# Minibinder design against a phenylalanyl tRNA synthetase beta chain core domain-containing protein from Endopterygota

Target sequence: MPLPIKLFEIADVVLKDPETEVGARNERRICAVNCNRNAGFEIVHGLLDKIMSLLEVSWSRKKDSVGYYLKAANDPAYFPGRCAHVICHGTIVGKIGVLHPDVLGKFELSNPCSVLELNIQQFV

Starting binder: QSYKATFKLYFIPSDDDDDDELRSDTLEVIGKSPEEARAKGERKIEIYKEVMNLKYAEFIEVKPQ

Here is the predicted structure of the unmutated complex.
């Protein structure tokens, strides 16, 4: 697949939810991936900023519940030290970061990739 | 008129690796003036130092877009 690889999807996912009558619920999510010679973390971070701008949520340097911010996170699917949770209105709504080389190998990708995943259900 | 500020980013290697080689990436930021574009980039650099193991960044240029 030629470079750059840029993928973007908005979709509903079905989650197990024992609190509902049918045991499941839908959750609206955005997923974006950028793969190139460089991981291009800024591309997916810029996309996060644009999405939040469209949702009228301000970046919060004070890390308060009025806006959004990033918090360093650990996830084995991501390169160590290159993963953060997206916190919006005081809750974790997603992840952003650079994929671990082991994940790239499983998908037969030979180039660095950055990913953004957001749960936007609260805005639906 | 918009302006594009460009920075080179240098990330800390993973502690689990014996590799001391810095990993790098490029940051490009758009603003309504050269000063705004650069300031936006510097705010992102501060964030990345906090949450993405950015060691340091190098300002490259600001150009009209």
């Amino acid at each position: 697949m030629p470079l750059p690889i840029k993928l973007f999807e908005i979709a509903d996912v079905v989650l197990k939810d024992p609190e509902t009558e049918v045991g499941a619920r839908n959750e609206r999510r955005i997923c974006a991936v950028n793969c190139n010679r460089n991981a291009g973390f800024e591309i997916v971070h810029g996309l996060l900023d644009k999405i939040m701008s469209l949702l009228e949520v301000s970046w919060s340097r004070k890390k308060d519940s009025v806006g959004y911010y990033l918090k360093a996170a650990n996830d084995p699917a991501y390169f160590p030290g290159r993963c953060a949770h997206v916190i919006c209105h005081g809750t974790i709504v997603g992840k952003i970061g650079v994929l671990h080389p082991d994940v790239l190998g499983k998908f037969e990708l030979s180039n660095p990739c950055s990913v953004l995943e957001l749960n936007i259900q609260q805005f639906v | 008129q918009s302006y594009k500020a460009t920075f080179k980013l240098y990330f800390i290697p993973s502690d689990d690796d014996d590799d001391d080689e810095l990993r790098s990436d490029t940051l490009e930021v758009i603003g309504k003036s050269p000063e705004e574009a650069r300031a936006k980039g510097e705010r992102k650099i501060e964030i990345y130092k906090e949450v993405m193991n950015l060691k340091y960044a190098e300002f490259i240029e600001v150009k009209p877009q």

All structures and binding outcomes here were computed from modeled complexes, not measured.

## Trial 1: D25H, E28W, E46H, Y48Q

With D25H, E28W, E46H and Y48Q, affinity was estimated to be lower than that of the starting design. Binder Asp25 had hydrogen-bonded to the backbone of target Gly40, and binder Tyr48 had rested against target Phe41 and His45. The variant could not be placed reliably, and no single substitution could be blamed.

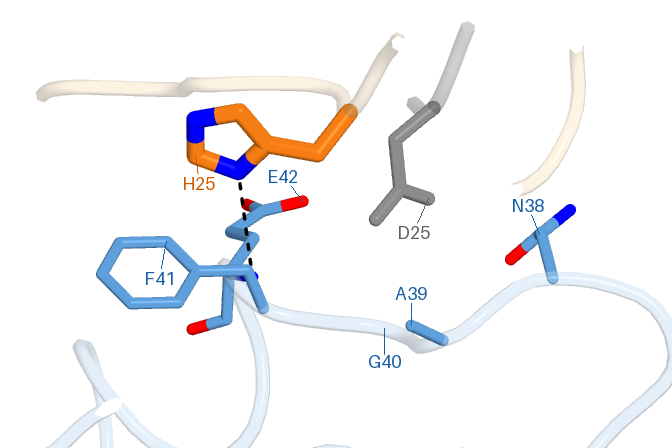
D25H near target Asn38, Gly40 and Glu42, with the old side chain gray, the new one orange and target residues blue. Here and below, any dashes link polar atoms that lie close in one sampled model; a bond that most other predictions lack is treated as absent in the text.

## Trial 2: L27D

L27D, in the binder's second strand, was predicted to disfavor binding. The leucine had lain against target Glu42, so aspartate probably brought like charges together. No dependable complex emerged.

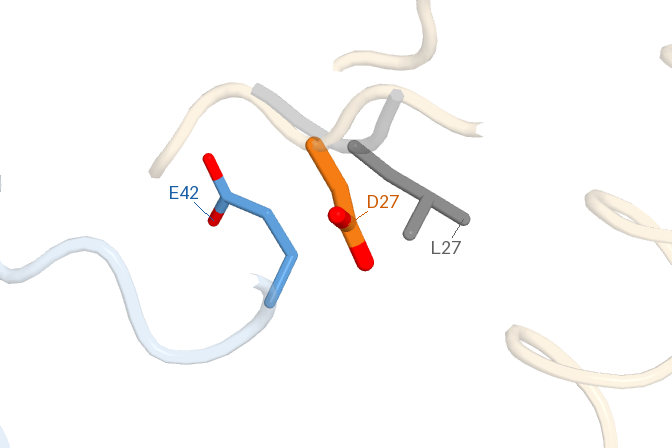
L27D beside target Glu42.

## Trial 3: F11N

Relative to the starting design, F11N was predicted to bind about the same and was not kept. The phenylalanine, in the binder's first strand, had leaned on target Arg82, which asparagine only grazed. Binder contacts with target Pro80 and Gly81 disappeared, while binder Arg43 reached target Trp59. The ring appeared dispensable.

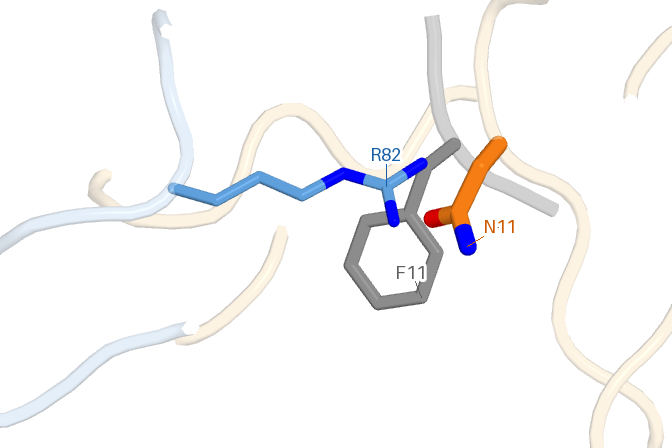
F11N beside target Arg82.

## Trial 4: F11M, E28Y, V29I, E46L

With F11M, E28Y, V29I and E46L, predicted affinity decreased. Of the binder residues replaced, only Phe11 had made a substantial contact, with target Arg82. The variant's placement was uncertain, and the contacts did not explain the decline.

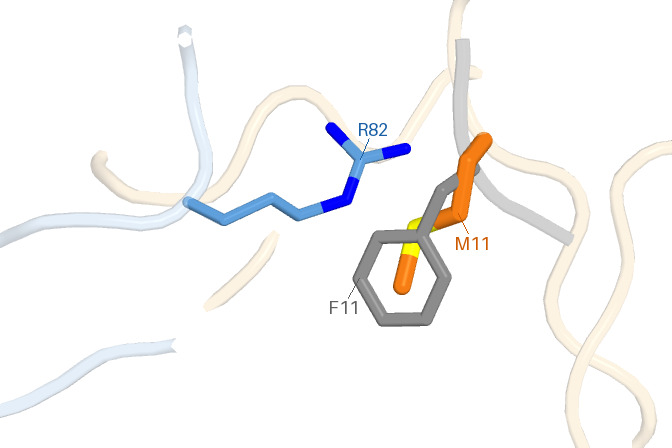
F11M beside target Arg82.

## Trial 5: F11W, E28P, M52R

The predicted change in binding for F11W, E28P and M52R was a decrease, with no reliable binding mode. Binder Met52 had nestled among target Phe41, Arg82, Cys83, Ala84 and Ile96. Arginine may have been unwelcome in this largely nonpolar pocket, though proline could also have disturbed the binder's second strand.

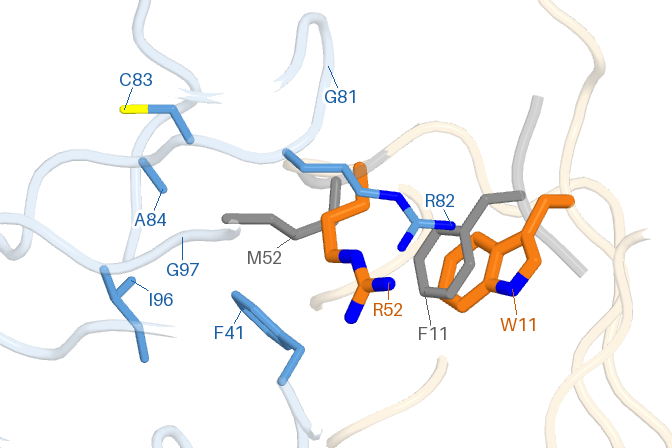
M52R and F11W with target Phe41, Arg82, Cys83, Ala84 and Ile96.

## Trial 6: S14F, E46Y, Y48S, N53L

In the variant carrying S14F, E46Y, Y48S and N53L, modeled recognition of the target was poorer. Binder Ser14 and Asn53 had touched the target loop spanning Phe79 to Gly81. Serine at binder position 48 may have left a gap beside target Phe41, but the variant's position was unresolved and the effects inseparable.

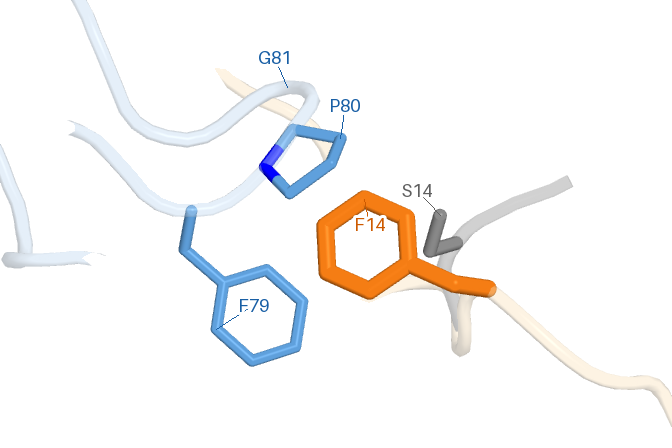
S14F near target Phe79, Pro80 and Gly81, with the variant overlaid on the earlier design's pose.

## Trial 7: K44Q, E50Q, N53P

With K44Q, E50Q and N53P, affinity was estimated to be lower than that of the starting design. In the binder's helix, Lys44 had formed a salt bridge with target Asp49, and Glu50 with target Lys63. Neutral glutamines cannot form these pairs, although the loop proline may also have contributed. No convincing complex was found.

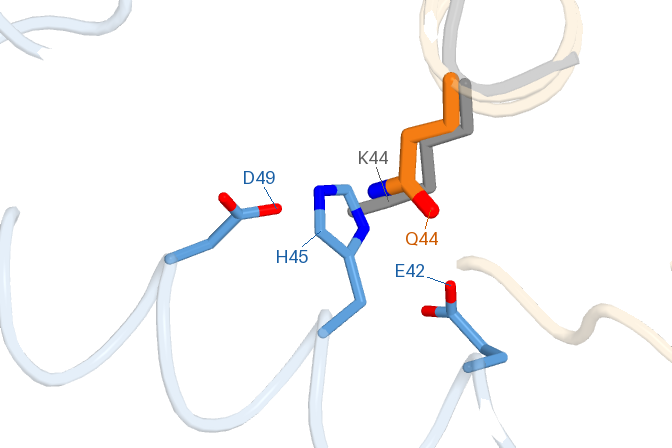
K44Q near target Glu42, His45 and Asp49, with the variant overlaid on the earlier design's pose.

## Trial 8: V51L

V51L, at the end of the binder's helix, was predicted to disfavor binding. Valine had fitted against target strand residues Leu70, Lys71, Ala72 and Ala84. Leucine is also nonpolar but reaches farther, so the lack of a clear binding mode suggested a mismatch in size or shape.

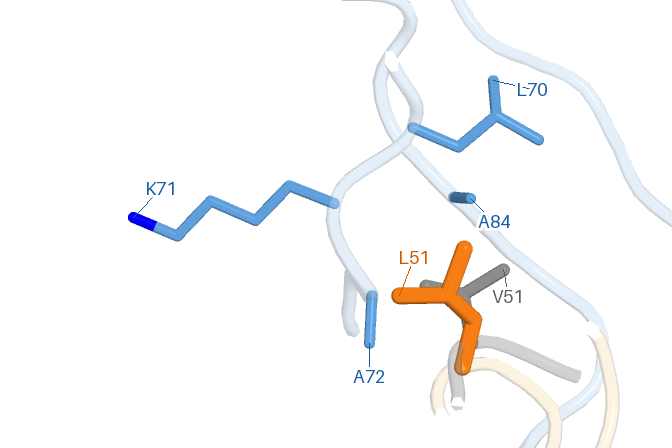
V51L with target Leu70, Lys71, Ala72 and Ala84.

## Trial 9: S24D, V29E, E46D, Y48L

Relative to the starting design, the combination of S24D, V29E, E46D and Y48L was expected to bind about the same and was not kept. Binder Leu48 retained the tyrosine's contact with target Phe41 but lost its packing and hydrogen bond with target His45. New interactions may have compensated: binder Glu28 and Glu29 engaged target Glu42, and binder Asp25 paired with target Arg82.

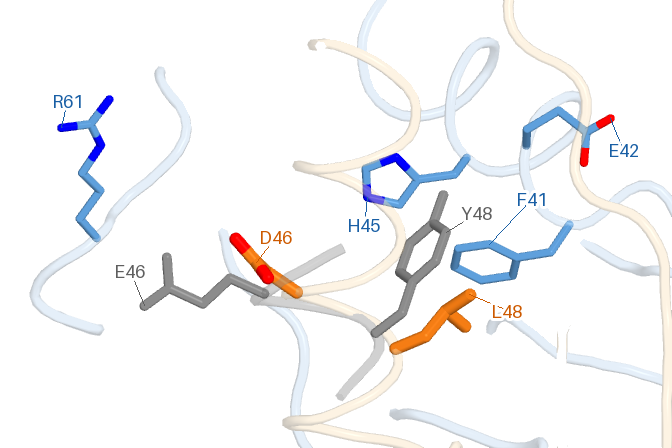
Y48L and E46D with target Phe41, Glu42, His45 and Arg61.

## Trial 10: S14L

With S14L, predicted affinity increased, and the variant became the best design so far. Like serine, the leucine in this binder loop touched target Phe79 and Pro80. Its larger nonpolar side chain probably covered their rings more fully.

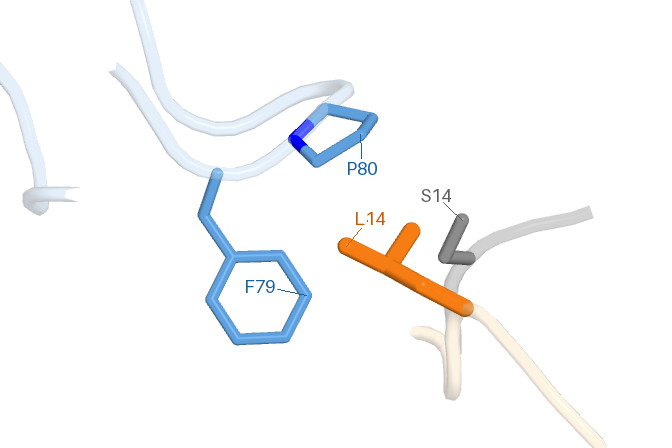
S14L beside target Phe79 and Pro80.

## Trial 11: N53E

The predicted change in binding for N53E was a large decrease from the best design so far. Binder Asn53, in the loop after the helix, had hydrogen-bonded to the backbone of target Gly81. Glutamate's side chain cannot donate such a bond, which may have mattered in this sequence. The variant had no trustworthy placement.

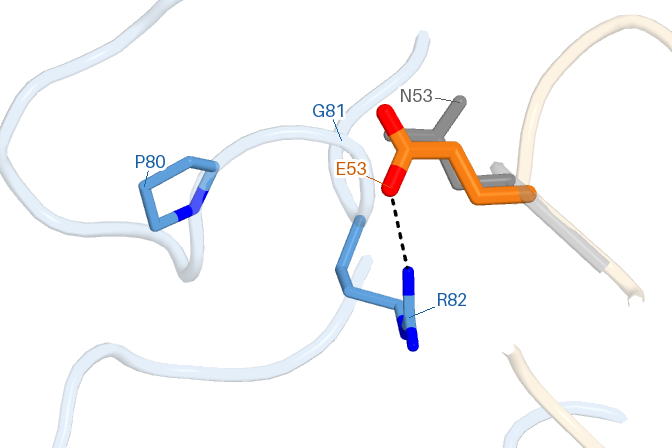
N53E near target Pro80, Gly81 and Arg82.

## Trial 12: F11E

In the F11E variant, modeled recognition of the target was poorer. Binder Phe11 had rested on target Arg82, a plausible partner for glutamate, yet no well-defined complex formed. Because asparagine had been tolerated here, the added charge seemed a likelier cause than the missing ring.

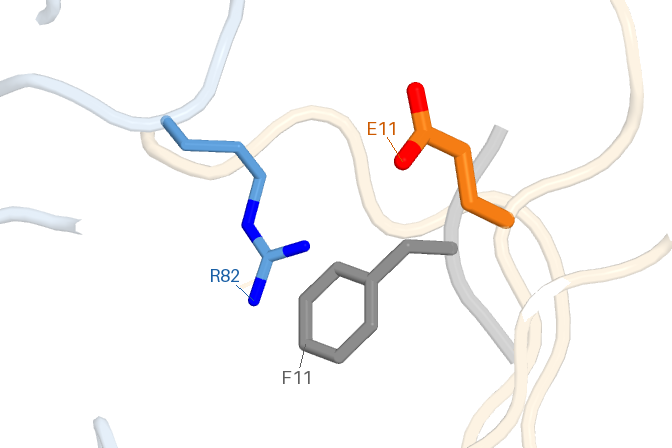
F11E beside target Arg82.

## Trial 13: D25E, I47K, Y48F, M52F

With D25E, I47K, Y48F and M52F, affinity was estimated to be far lower than that of the best design so far. The substitutions put a charge where binder Ile47 had met target Trp59, removed the hydroxyl that bonded to target His45, and set a rigid ring in the pocket binder Met52 had occupied. Their effects could not be separated, and the variant's position was uncertain.

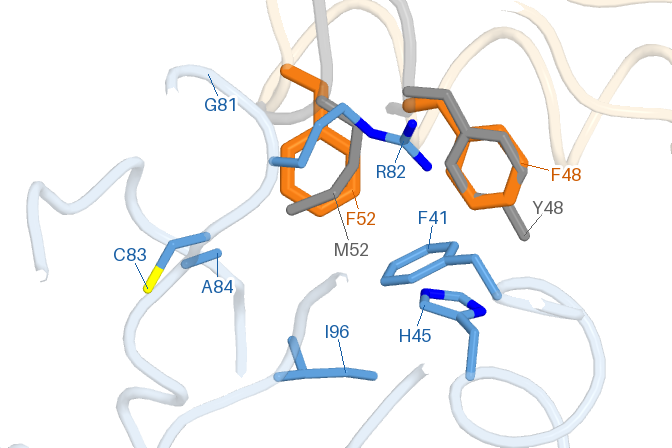
M52F and Y48F with target Phe41, His45, Arg82, Cys83 and Ala84.

## Trial 14: F11Y, I12L, D25N, N53E

Together, F11Y, I12L, D25N and N53E were predicted to favor binding, and all were carried forward. Binder Tyr11 exchanged the contact with target Arg82 for a hydrogen bond to target Glu42. Binder Asn25 hydrogen-bonded to target Asn38 and removed a negative charge near Glu42. Target Arg82 gained a hydrogen bond to the backbone of binder Leu12 and a salt bridge with binder Glu53, while binder Met52 lost touch with target Cys83 and Ala84.

N53E alone had been strongly unfavorable in the predictions, so its effect apparently depended on its companions, perhaps because they made Arg82 available.

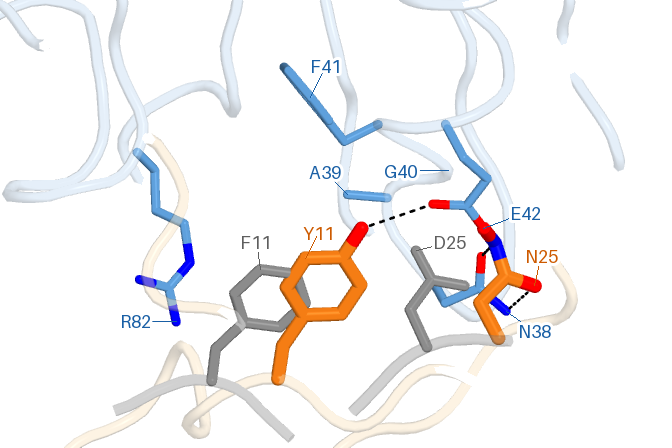
D25N and F11Y with target Asn38, Gly40, Glu42 and Arg82.

## Trial 15: I47T

Relative to the best design so far, I47T was predicted to bind better and was kept. In the binder's helix, isoleucine had touched target Trp59, whereas threonine met target Leu70. The smaller side chain may have let the helix settle differently, although binder Lys44 lost its hydrogen bond to target His45.

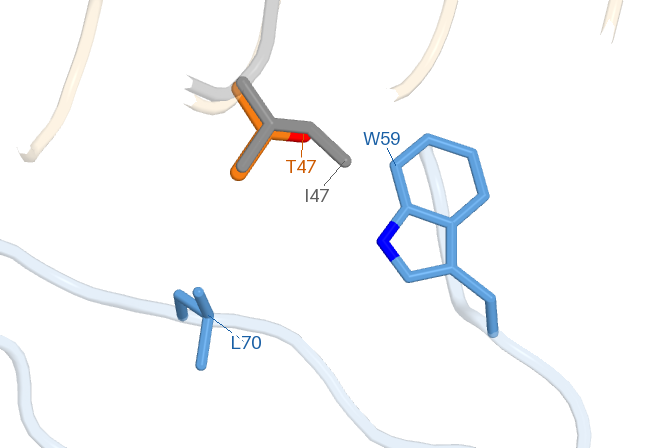
I47T with target Trp59 and Leu70.

## Trial 16: V51A

With V51A, predicted affinity decreased sharply, and no reliable complex remained. Alanine probably left empty space where binder Val51 had met target Leu70, Lys71, Ala72 and Ala84. With leucine also disfavored, this site appeared to need a close fit.

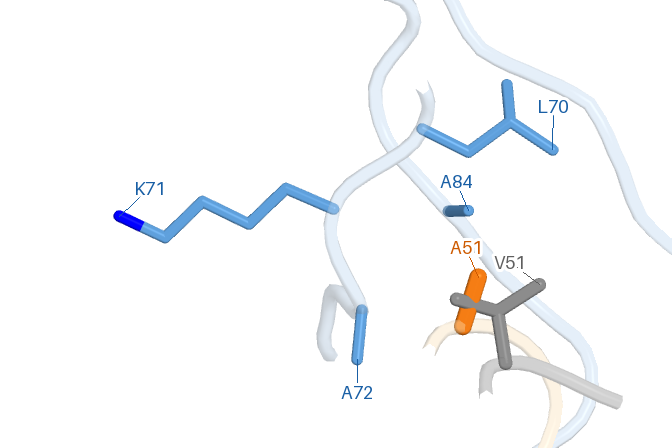
V51A with target Leu70, Lys71, Ala72 and Ala84.

## Trial 17: D15P

The predicted change in binding for D15P was an increase, and the proline was carried forward. The aspartate had made no lasting contact, but binder Pro15 and neighboring Asp16 both lay against target Phe79. Proline may have stiffened the binder loop while offering a nonpolar face to the aromatic ring. Binder Lys44 regained its bond to target His45, and binder Tyr48 lost a contact with target Glu42.

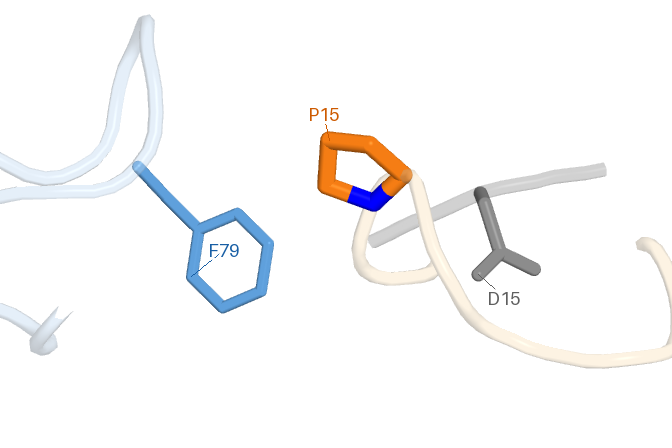
D15P beside target Phe79.

## Trial 18: E46D

In the E46D variant, modeled recognition of the target was essentially intact, and the substitution was not kept. Glu46, in the binder's helix, had formed a salt bridge with target Arg61 that the shorter aspartate did not maintain. That pair therefore seemed to contribute little.

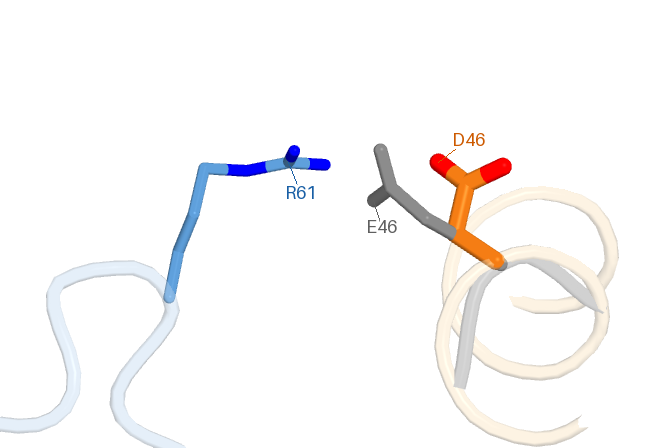
E46D near target Arg61.

## Trial 19: D16N, I45V, E58I

With D16N, I45V and E58I, affinity was estimated to be higher than that of the best design so far, and all were kept. Binder Asn16 touched target Phe79 as aspartate had, while binder positions 45 and 58 had no lasting target contact before or after. Binder Met52 regained target Cys83 and reached target Gly97. The benefit may have been indirect and could not be assigned to one substitution.

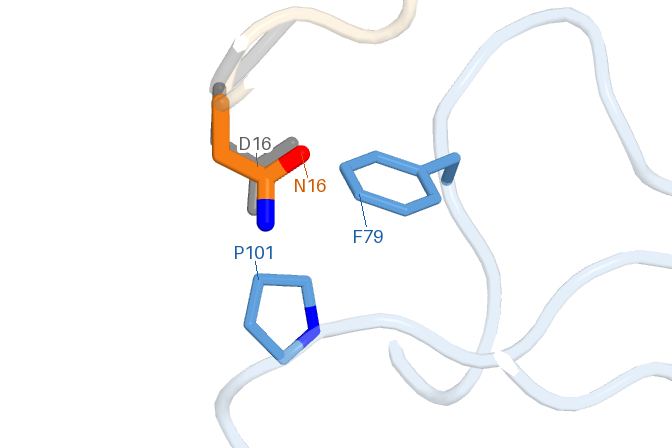
D16N near target Phe79 and Pro101.

## The final design and what the target favors

The best design overall carried F11Y, I12L, S14L, D15P, D16N, D25N, I45V, I47T, N53E and E58I. Its modeled interface was well defined, and it was predicted to bind far better than the starting design.

Final binder: QSYKATFKLYYLPLPNDDDDELRSNTLEVIGKSPEEARAKGERKVETYKEVMELKYAIFIEVKPQ

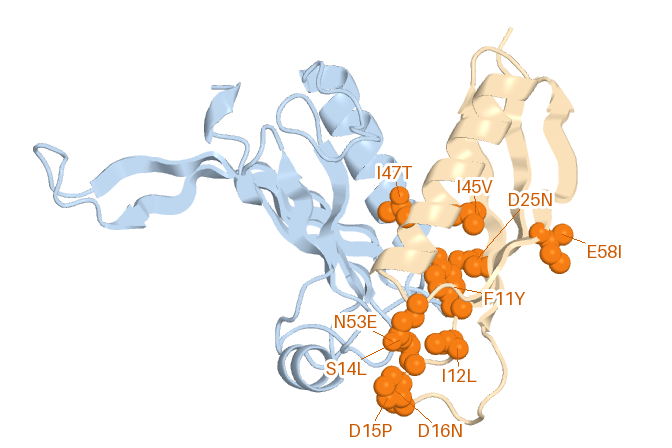
The final complex, with the target pale blue, the binder pale orange and side chains that differ from the start as orange spheres.

The predictions favored a closely fitted nonpolar core. Binder position 51 preferred valine to both leucine and alanine against target Leu70, Ala72 and Ala84, and position 47 preferred threonine to isoleucine. Flexible binder Met52 and binder Tyr48 covered target Phe41. Arginine or phenylalanine at binder position 52 appeared only in disfavored combinations, while leucine at 48 was tolerated in one set. At target Phe79, nonpolar binder Leu14 and Pro15 each improved predicted binding.

Around target Asn38 and Glu42, the favored binder residues were uncharged: Tyr11 and Asn25 for hydrogen bonds and Leu27 for packing. The predictions argued against glutamate at binder position 11 and aspartate at 27.

The favored design also retained salt bridges from binder Lys44 to target Asp49 and from binder Glu50 to target Lys63, though neither was tested alone. Binder Glu53 paired with target Arg82, but the predictions supported it only when introduced with Tyr11, Leu12 and Asn25.